# A minibinder for a Streptomyces DUF222 domain-containing protein

Target sequence: MVDHHLQQALDATGPDEHKALVAAYARLLGHRISPEAAAGIGGETQAHATTAEITVFLSAHVEEDRQRASTNRELREAAAKARILSRHRQPAPDSRWARSASDCCAGCGFVDSGPLERPATPDIDRCPELRDLASVYEGAAGYLPRWSEAGQ

Starting binder: SEEEEEEEEEELLFLFLLYILFELRFARRRLWKGEITYEELIDHLRNILSDVRQVEDEDFAEDMQRKIRELKREVEAMLEQAERRERRRRRR

In silico complex, binder last:
């Protein structure tokens, strides 16, 4: 629907570019810049595809479990955890969601087809599958208390 | 010159359209994260639509008028979907 050129420009918009957008908006409409428009600048436009903290934490501990495994059962447990972790990841770089929903869990899927289509889990640190896995390691160094909070 | 003024006007309109697309992406993310409600999204979309309608009345080149109409339709579709969702939530 939206012009491809506009979409590419949107994906490239950082804080400096956003200031020019607010100024253009105000100039064209004769409006003073609203506090809401100004407040939308920084962190939201700079969200990049960095690996989420829960993914980093789980990757390390699941690998450690694999290395320490002394029985076939323990090896199979680590492998199963790794498979779950491999499915519940942030969007791949070539996904249409890589920029617009870089923090989501792609493994949880997307819902509400149409113009308001959205990730089912918009923040991967709140992914129920990953939080369940992380609970195995509650108390280990690097565990974050927010992963055990009730979902909201 | 007239050519320079037309180029500046087209650039200004491009940035205006880009701003609205940015605001739509931002509002969607806030909705997904639970930072705003469907009611708040609806109010924001109505404000955006009002702004688009003000610009739509201006005499821009046909290519630019087409882009404005396309964006207007997208905002209207988002608003309609959001209003349907809010009506369903209230009935439960």
């Amino acid at each position: 629907m939206v012009d491809h050129h506009l979409q590419q420009a949107l994906d490239a918009t950082g804080p400096d570019e956003h200031k020019a957008l607010v100024a253009a908006y105000a100039r064209l409409l004769g409006h003073r810049i609203s506090p809401e428009a100004a407040a939308g600048i920084g962190g939201e436009t700079q969200a990049h595809a960095t690996t989420a903290e829960i993914t980093v934490f789980l990757s390390a501990h699941v690998e450690e479990d694999r290395q320490r495994a002394s029985t076939n059962r323990e090896l199979r447990e680590a492998a199963a955890k790794a498979r779950i972790l491999s499915r519940h990841r942030q969007p791949a770089p070539d996904s249409r969601w890589a920029r617009s929903a870089s923090d989501c869990c792609a493994g949880c899927g997307f819902v509400d087809s149409g113009p308001l289509e959205r990730p089912a889990t918009p923040d991967i640190d709140r992914c129920p599958e990953l939080r369940d896995l992380a609970s195995v390691y509650e108390g280990a160094a690097g565990y974050l208390p927010r992963w055990s909070e009730a979902g909201q | 010159s007239e050519e320079e003024e037309e180029e500046e006007e087209e650039e200004l309109l491009f940035l205006f359209l880009l701003y609205i697309l940015f605001e739509l992406r931002f509002a969607r993310r806030r909705l997904w994260k639970g930072e705003i409600t469907y009611e708040e999204l609806i109010d924001h979309l109505r404000n955006i639509l009002s702004d688009v309608r003000q610009v739509e009345d201006e005499d821009f080149a046909e290519d630019m008028q087409r882009k404005i109409r396309e964006l207007k339709r997208e905002v209207e579709a988002m608003l309609e979907q959001a209003e349907r969702r809010e009506r369903r939530r209230r009935r439960r």

Every structure here is computed rather than measured, and every statement about binding rests on a prediction of the interface.

## Helix 1 and the target's loops

Our first candidate carries three swaps in the binder's helix 1, Y19R/F26V/R29I. Tyr19 lies against the target's Leu21, Val22, Tyr25 and Ala37. Phe26 rests on the target's Glu44, and Arg29 hydrogen-bonds to the target backbone at Arg99 and Ser100.

The modelled interface deteriorates sharply, and the starting design remains the running best. No reliable binding pose emerges, so we have no new contacts to inspect. Putting a charge on a hydrophobic patch is a plausible cause, but we also lose a second ring and the backbone hydrogen bonding, and cannot separate these effects.

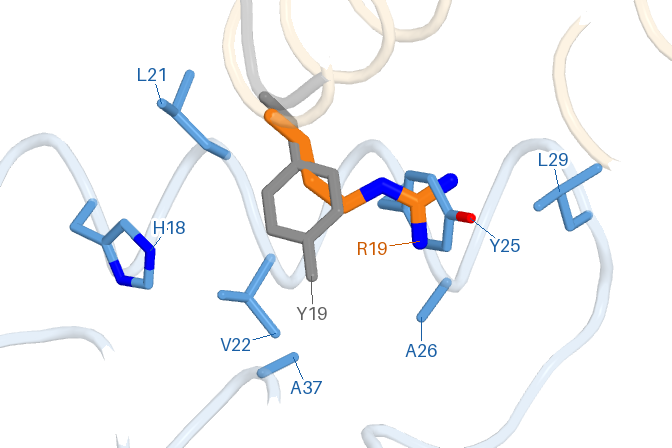
Y19R, overlaid on the starting pose near the target's Leu21, Val22, Tyr25 and Ala37, with the old side chain gray, the new one orange and target residues blue. Here and below, any dashes link polar atoms that lie close in one sampled model; the description keeps to bonds found in a majority of the models.

Next comes K33H, farther along the same helix, where the binder's Lys33 only grazes the target's Glu44.

The modelled interface improves, and K33H enters the running best. The histidine settles against the target's Pro122. A flat ring is a good partner for proline, and it probably offers a steadier contact than the flexible lysine did.

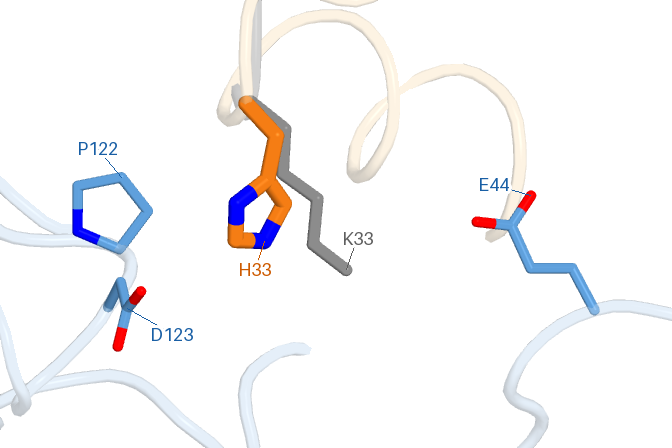
K33H with the target's Glu44, Pro122 and Asp123.

## Helices 2 and 3

Now consider D51N/E74Y. In the binder's helix 2, Asp51 hydrogen-bonds to the target's Tyr25 and lies against that ring and Leu29. In helix 3, Glu74 hardly reaches the target's Val2.

With this pair the modelled interface improves, and both swaps are kept. Asn51 makes the same contacts as the aspartate, without a charge next to hydrophobic side chains. Tyr74 spans the target's Val2 and Pro115, while the binder's Tyr19 and Glu23 pick up hydrogen bonds to the target backbone. Either the lost charge or the added aromatic surface could account for the gain.

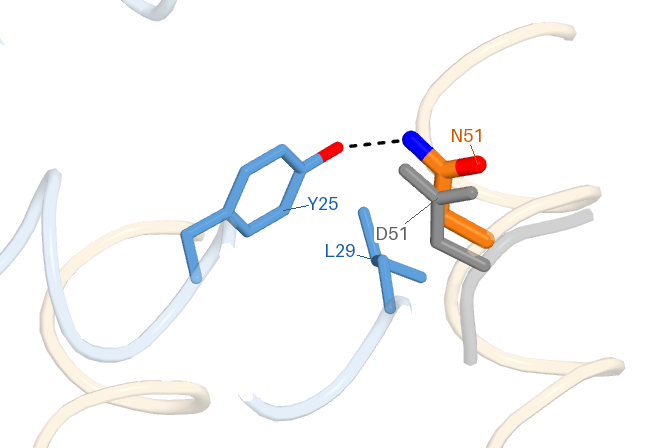
D51N with the target's Tyr25 and Leu29.

The following candidate is L41Y alone. The binder's Leu41, in helix 2, is in only marginal contact with the target's Leu116.

Here the modelled interface deteriorates severely, and we keep the leucine. The prediction cannot place the binder with confidence. Losing so faint a contact hardly explains that; perhaps the larger ring crowds the binder's own helices or the neighboring target loop.

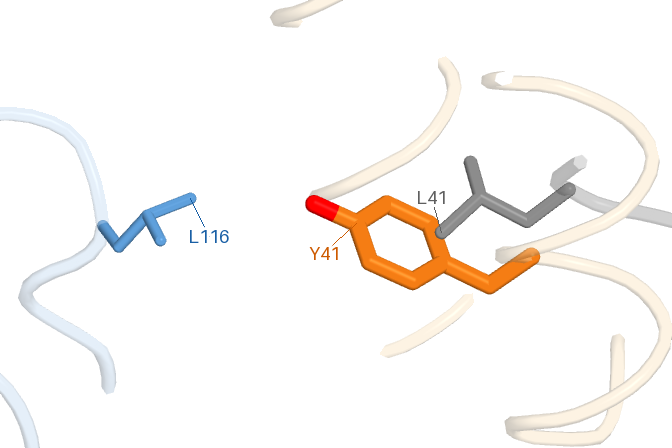
L41Y with the target's Leu116.

## The middle of helix 1

Take Y19K/F26L/Q81M. The binder's Tyr19 covers the target's Leu21, Val22 and Tyr25 and hydrogen-bonds to the backbone of Ala38. Phe26 now sits on the target's Gly42 and Thr45. Gln81, in helix 3, hydrogen-bonds to the target backbone at Ser113 and Leu116.

The modelled interface deteriorates, so none of these is retained. Lys19 still reaches the target's Val22 and Tyr25 but gives up Leu21 and the hydrogen bond. Leu26 finds no lasting partner. Met81 lies on the target's Pro115 and Leu116, but its side chain cannot replace the amide's hydrogen bonds. Each swap sacrifices something, and they may share the cost.

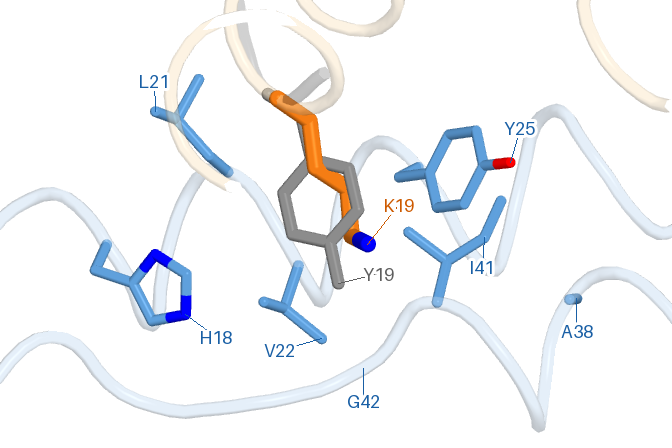
Y19K with the target's Leu21, Val22, Tyr25 and Ala38.

Our next candidate is L18V/E23Q/F26V/E70K. The binder's Leu18 sits among the target's Ala9, Leu10 and Leu21. Glu23 touches the target's Gly40 and hydrogen-bonds to the backbone of Ile41 and Gly42. Phe26 rests on the target's Gly42 and Thr45, and Glu70 just brushes the target's Met1.

The modelled interface improves, and all four swaps pass into the running best. Val18 keeps the leucine's partners and adds the target's Leu6, while Gln23 turns to hydrogen-bond with the target's Tyr25. Val26 and Lys70 make only faint contact. A smaller residue at 18 may let the helices sit closer, and shedding two glutamates may suit a target with several acidic residues nearby. No single swap can claim the credit, but F26V is evidently tolerable in this company.

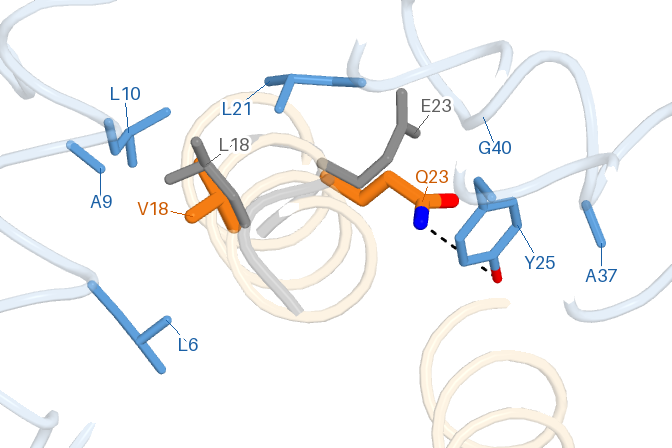
L18V/E23Q with the target's Leu6, Ala9, Leu10, Leu21 and Tyr25.

F22K/Y74T replaces two of the binder's rings. Phe22 lies on the target's Leu10 and His18, and Tyr74 on the target's Val2 and Pro115.

The modelled interface is essentially unchanged, and the running best stands. Lys22 keeps both partners and adds hydrogen bonds to the target's His18 and the backbone of Glu44. Thr74 trades the tyrosine's contacts for the target's Met1, including a backbone hydrogen bond. New polar contacts may be offsetting lost aromatic packing.

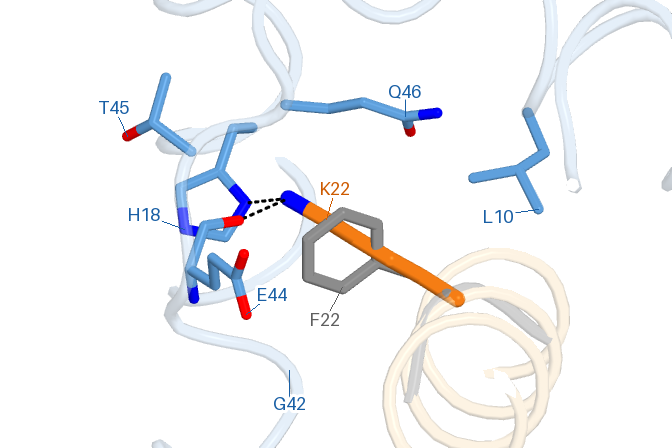
F22K with the target's Leu10, His18 and Glu44.

## Helix 3 and its neighbors

With K67M we look at the binder's Lys67, which forms a salt bridge with the target's Asp3 and lies along Asp3 and Leu6.

Again the modelled interface holds level, and the swap is not adopted. Methionine preserves the packing without the salt bridge, and the binder's Gln23 loses its hydrogen bond to the target's Tyr25. The ion pair seems to add little here, perhaps because water competes for it.

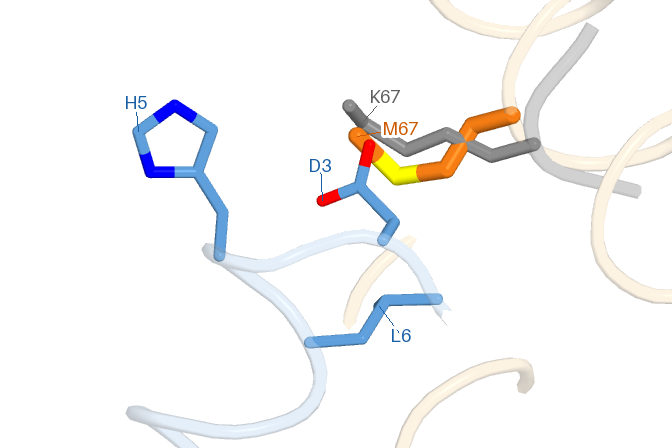
K67M with the target's Asp3, His5 and Leu6.

Then we have I20M/Q23W/R28V/K67R. The binder's Ile20 leans on the target's Tyr25, and Gln23 hydrogen-bonds to that same residue. Arg28 skims the target loop from Pro115 to Glu117, and Lys67 pairs with the target's Asp3.

This time the modelled interface deteriorates, and the set is dropped. Met20 stays on the target's Tyr25, and Arg67 keeps the salt bridge. Trp23, though, turns toward the target's Glu36 and Ile41, and Val28 has no consistent contact. The binder's Asn51 also comes away from the target's Tyr25. That tyrosine thus loses its hydrogen-bond partners, a reasonable but unisolated explanation.

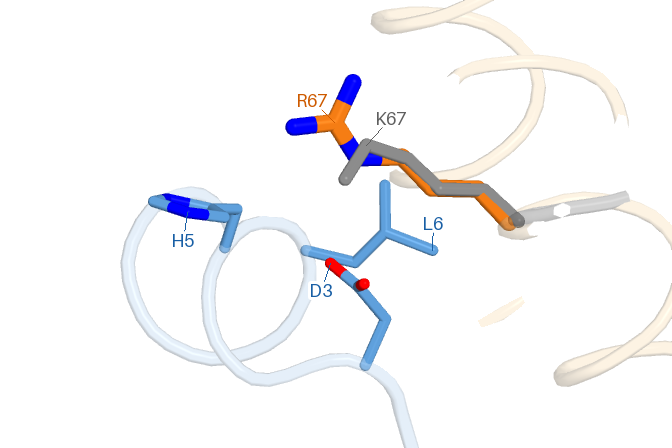
K67R with the target's Asp3, His5 and Leu6.

In I20M/M78L/Q81K, the binder's Ile20 again starts on the target's Tyr25. Met78 covers the target's Pro115 and Leu116, and Gln81 hydrogen-bonds to the target backbone at Ser113 and Leu116.

The modelled interface deteriorates, leaving the running best as it was. Met20 and Leu78 keep their predecessors' partners, while Lys81 lies on the loop without those hydrogen bonds. Contacts from the binder's Gln23 and Asn51 to the target's Tyr25 also fall away. Both replacements of Gln81 appear in weaker candidates, which suggests that its amide matters. The same is true of I20M, however, so we cannot assign the loss.

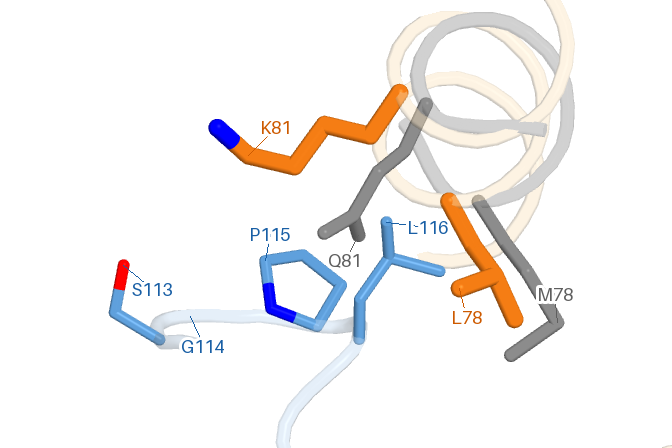
M78L/Q81K with the target's Ser113, Gly114, Pro115 and Leu116.

## The N-terminal part of helix 1

E11R reverses the charge at the binder's Glu11, which has no persistent contact with the target.

The modelled interface neither improves nor deteriorates appreciably, so the glutamate stays. Arg11 finds no partner either. Extra positive charge apparently does little when it is out of the target's reach.

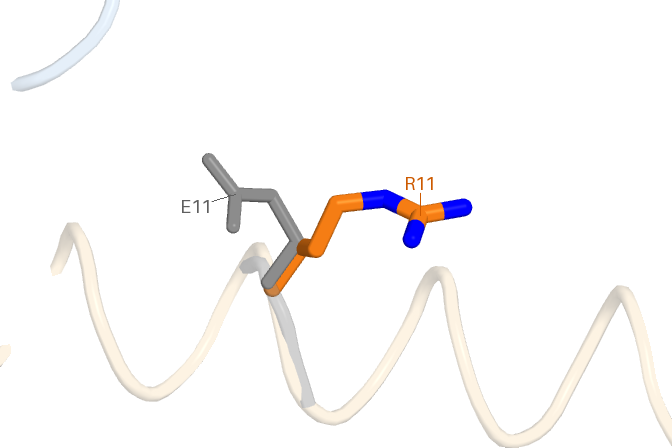
E11R, with no target residue close enough to be drawn.

Just along the helix is L13N/F16V. The binder's Leu13 touches the target's Leu28, and Phe16 spreads over the target's Tyr25, Leu28 and Leu29.

With these swaps the modelled interface deteriorates, and both are set aside. Neither new side chain holds a contact, the binder shifts, and its Leu12 and Phe14 lose partners too. A polar asparagine and a short valine probably leave too much of this hydrophobic patch uncovered.

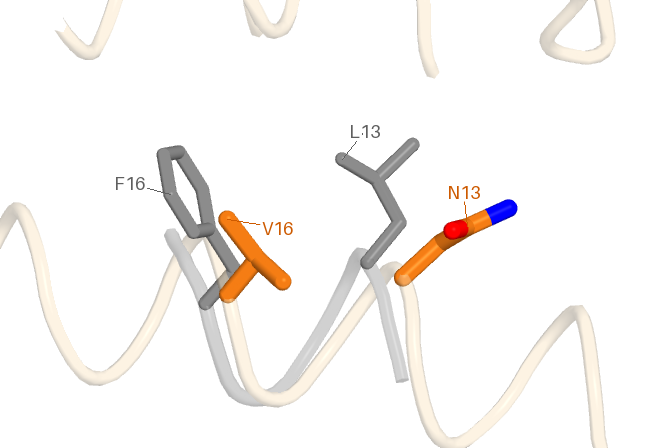
L13N/F16V, with the old and new binders superimposed and no target residue close enough to be drawn.

We turn to L12D/F22H/K70R. The binder's Leu12 lies against the target's Ala24, Arg27 and Leu28. Phe22 sits on the target's Leu10 and His18, and Lys70 is barely within reach of the target's Met1.

The modelled interface improves, and this candidate becomes the running best. Asp12 forms a salt bridge with the target's Arg27 while still touching Leu28, and Arg70 forms one with the target's Asp3. His22 keeps the phenylalanine's partners and hydrogen-bonds to the target backbone at Gly42 and Glu44. The binder's Tyr19 also gains a hydrogen bond to the target's Gly42. Histidine may suit its site by combining ring packing with polar atoms, though the salt bridges could matter as much.

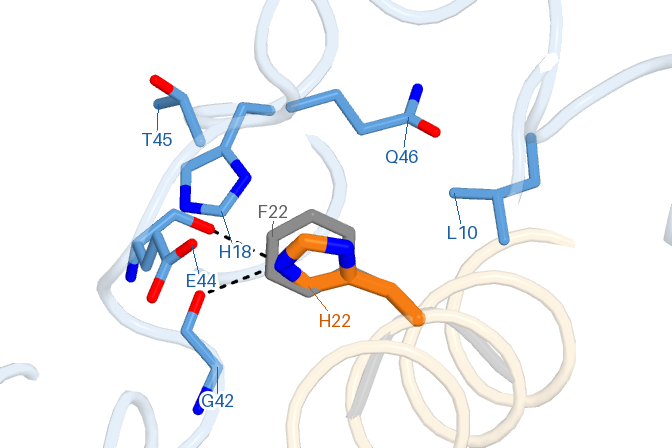
F22H with the target's Leu10, His18, Gly42 and Glu44.

L17S/A82S introduces serine in two helices. The binder's Leu17 rests on the target's Leu6, and Ala82, in helix 3, only glances off the target's Leu116.

The modelled interface deteriorates drastically, and the running best is unaffected. No dependable pose is found. Removing a leucine from the hydrophobic face is the likelier cause, but serine also favors helices less than either original residue, so both swaps could contribute.

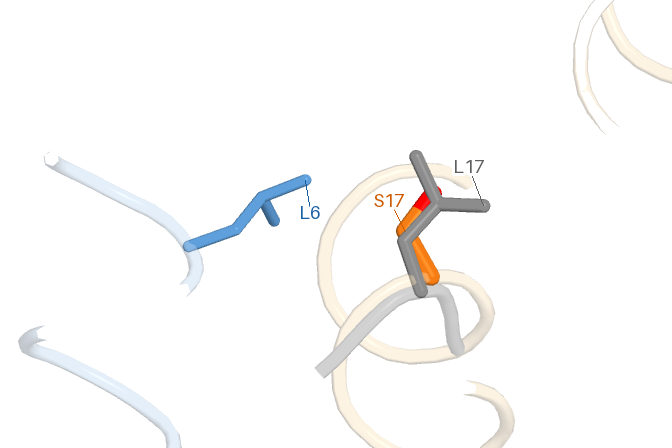
L17S with the target's Leu6.

Now take Y19Q by itself. The binder's Tyr19 contacts the target's Leu21, Val22 and Tyr25, and hydrogen-bonds to the backbone of Ala39 and Gly42.

The modelled interface deteriorates by a wide margin, and tyrosine stays. Gln19 makes no stable contact, the binder moves, and its Asp12 and Leu13 lose their hold on the target. This swap isolates position 19, and it agrees with the candidates carrying arginine or lysine there. A flexible polar chain apparently cannot replace a ring that covers a hydrophobic patch while its hydroxyl reaches the loop.

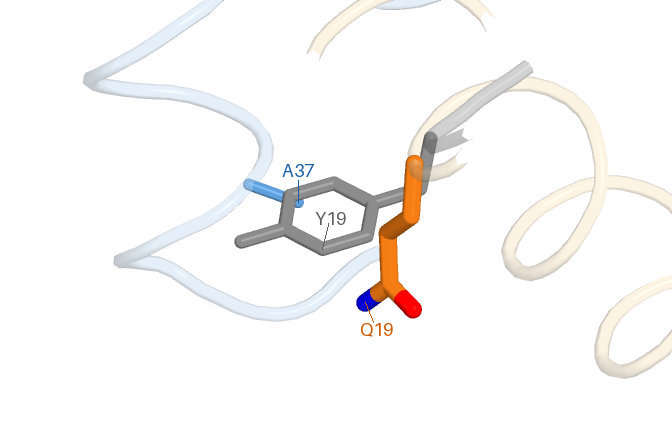
Y19Q, with the old and new binders superimposed, and the target's Ala37.

## The whole interface

The best design overall is the one reached with L12D/F22H/K70R. Relative to the start, it carries L12D/L18V/F22H/E23Q/F26V/K33H/D51N/E70R/E74Y. Its modelled interface is greatly improved and is predicted with confidence.

Final binder: SEEEEEEEEEEDLFLFLVYILHQLRVARRRLWHGEITYEELIDHLRNILSNVRQVEDEDFAEDMQRKIRRLKRYVEAMLEQAERRERRRRRR

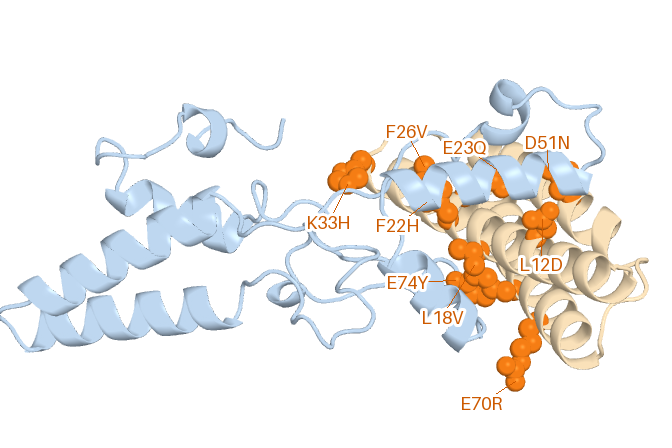
The final complex, with the target pale blue, the binder pale orange and side chains that differ from the start as orange spheres.

So what does this target want? The predictions favor a hydrophobic face on the binder's helix 1, running from Leu13 to Leu21 and covering the target's Leu6, Leu10, Leu21, Tyr25 and Leu28. Tyrosine at binder position 19 has the clearest support. Phe16, Leu13 and Leu17 also look worth keeping, though none was changed alone, and valine is enough at 18.

Around that face, the predictions favor rings against the target's prolines: the binder's Trp32, His33 and Tyr74, with histidine at 33 the one isolated gain. They also favor hydrogen-bonding side chains, with His22 and Gln81 reaching target loop backbones and Gln23 and Asn51 meeting the target's Tyr25. Charges fit where they have a partner, as the binder's Asp12 does in the target's Arg27 and its Arg70 in the target's Asp3, although the charge at binder position 67 appears dispensable.

The predictions disfavor flexible polar residues at binder position 19, small or polar replacements at 13, 16 and 17, and tyrosine at 41. More tentatively, they argue against giving up the hydrogen bonds to the target's Tyr25 or those made by the binder's Gln81.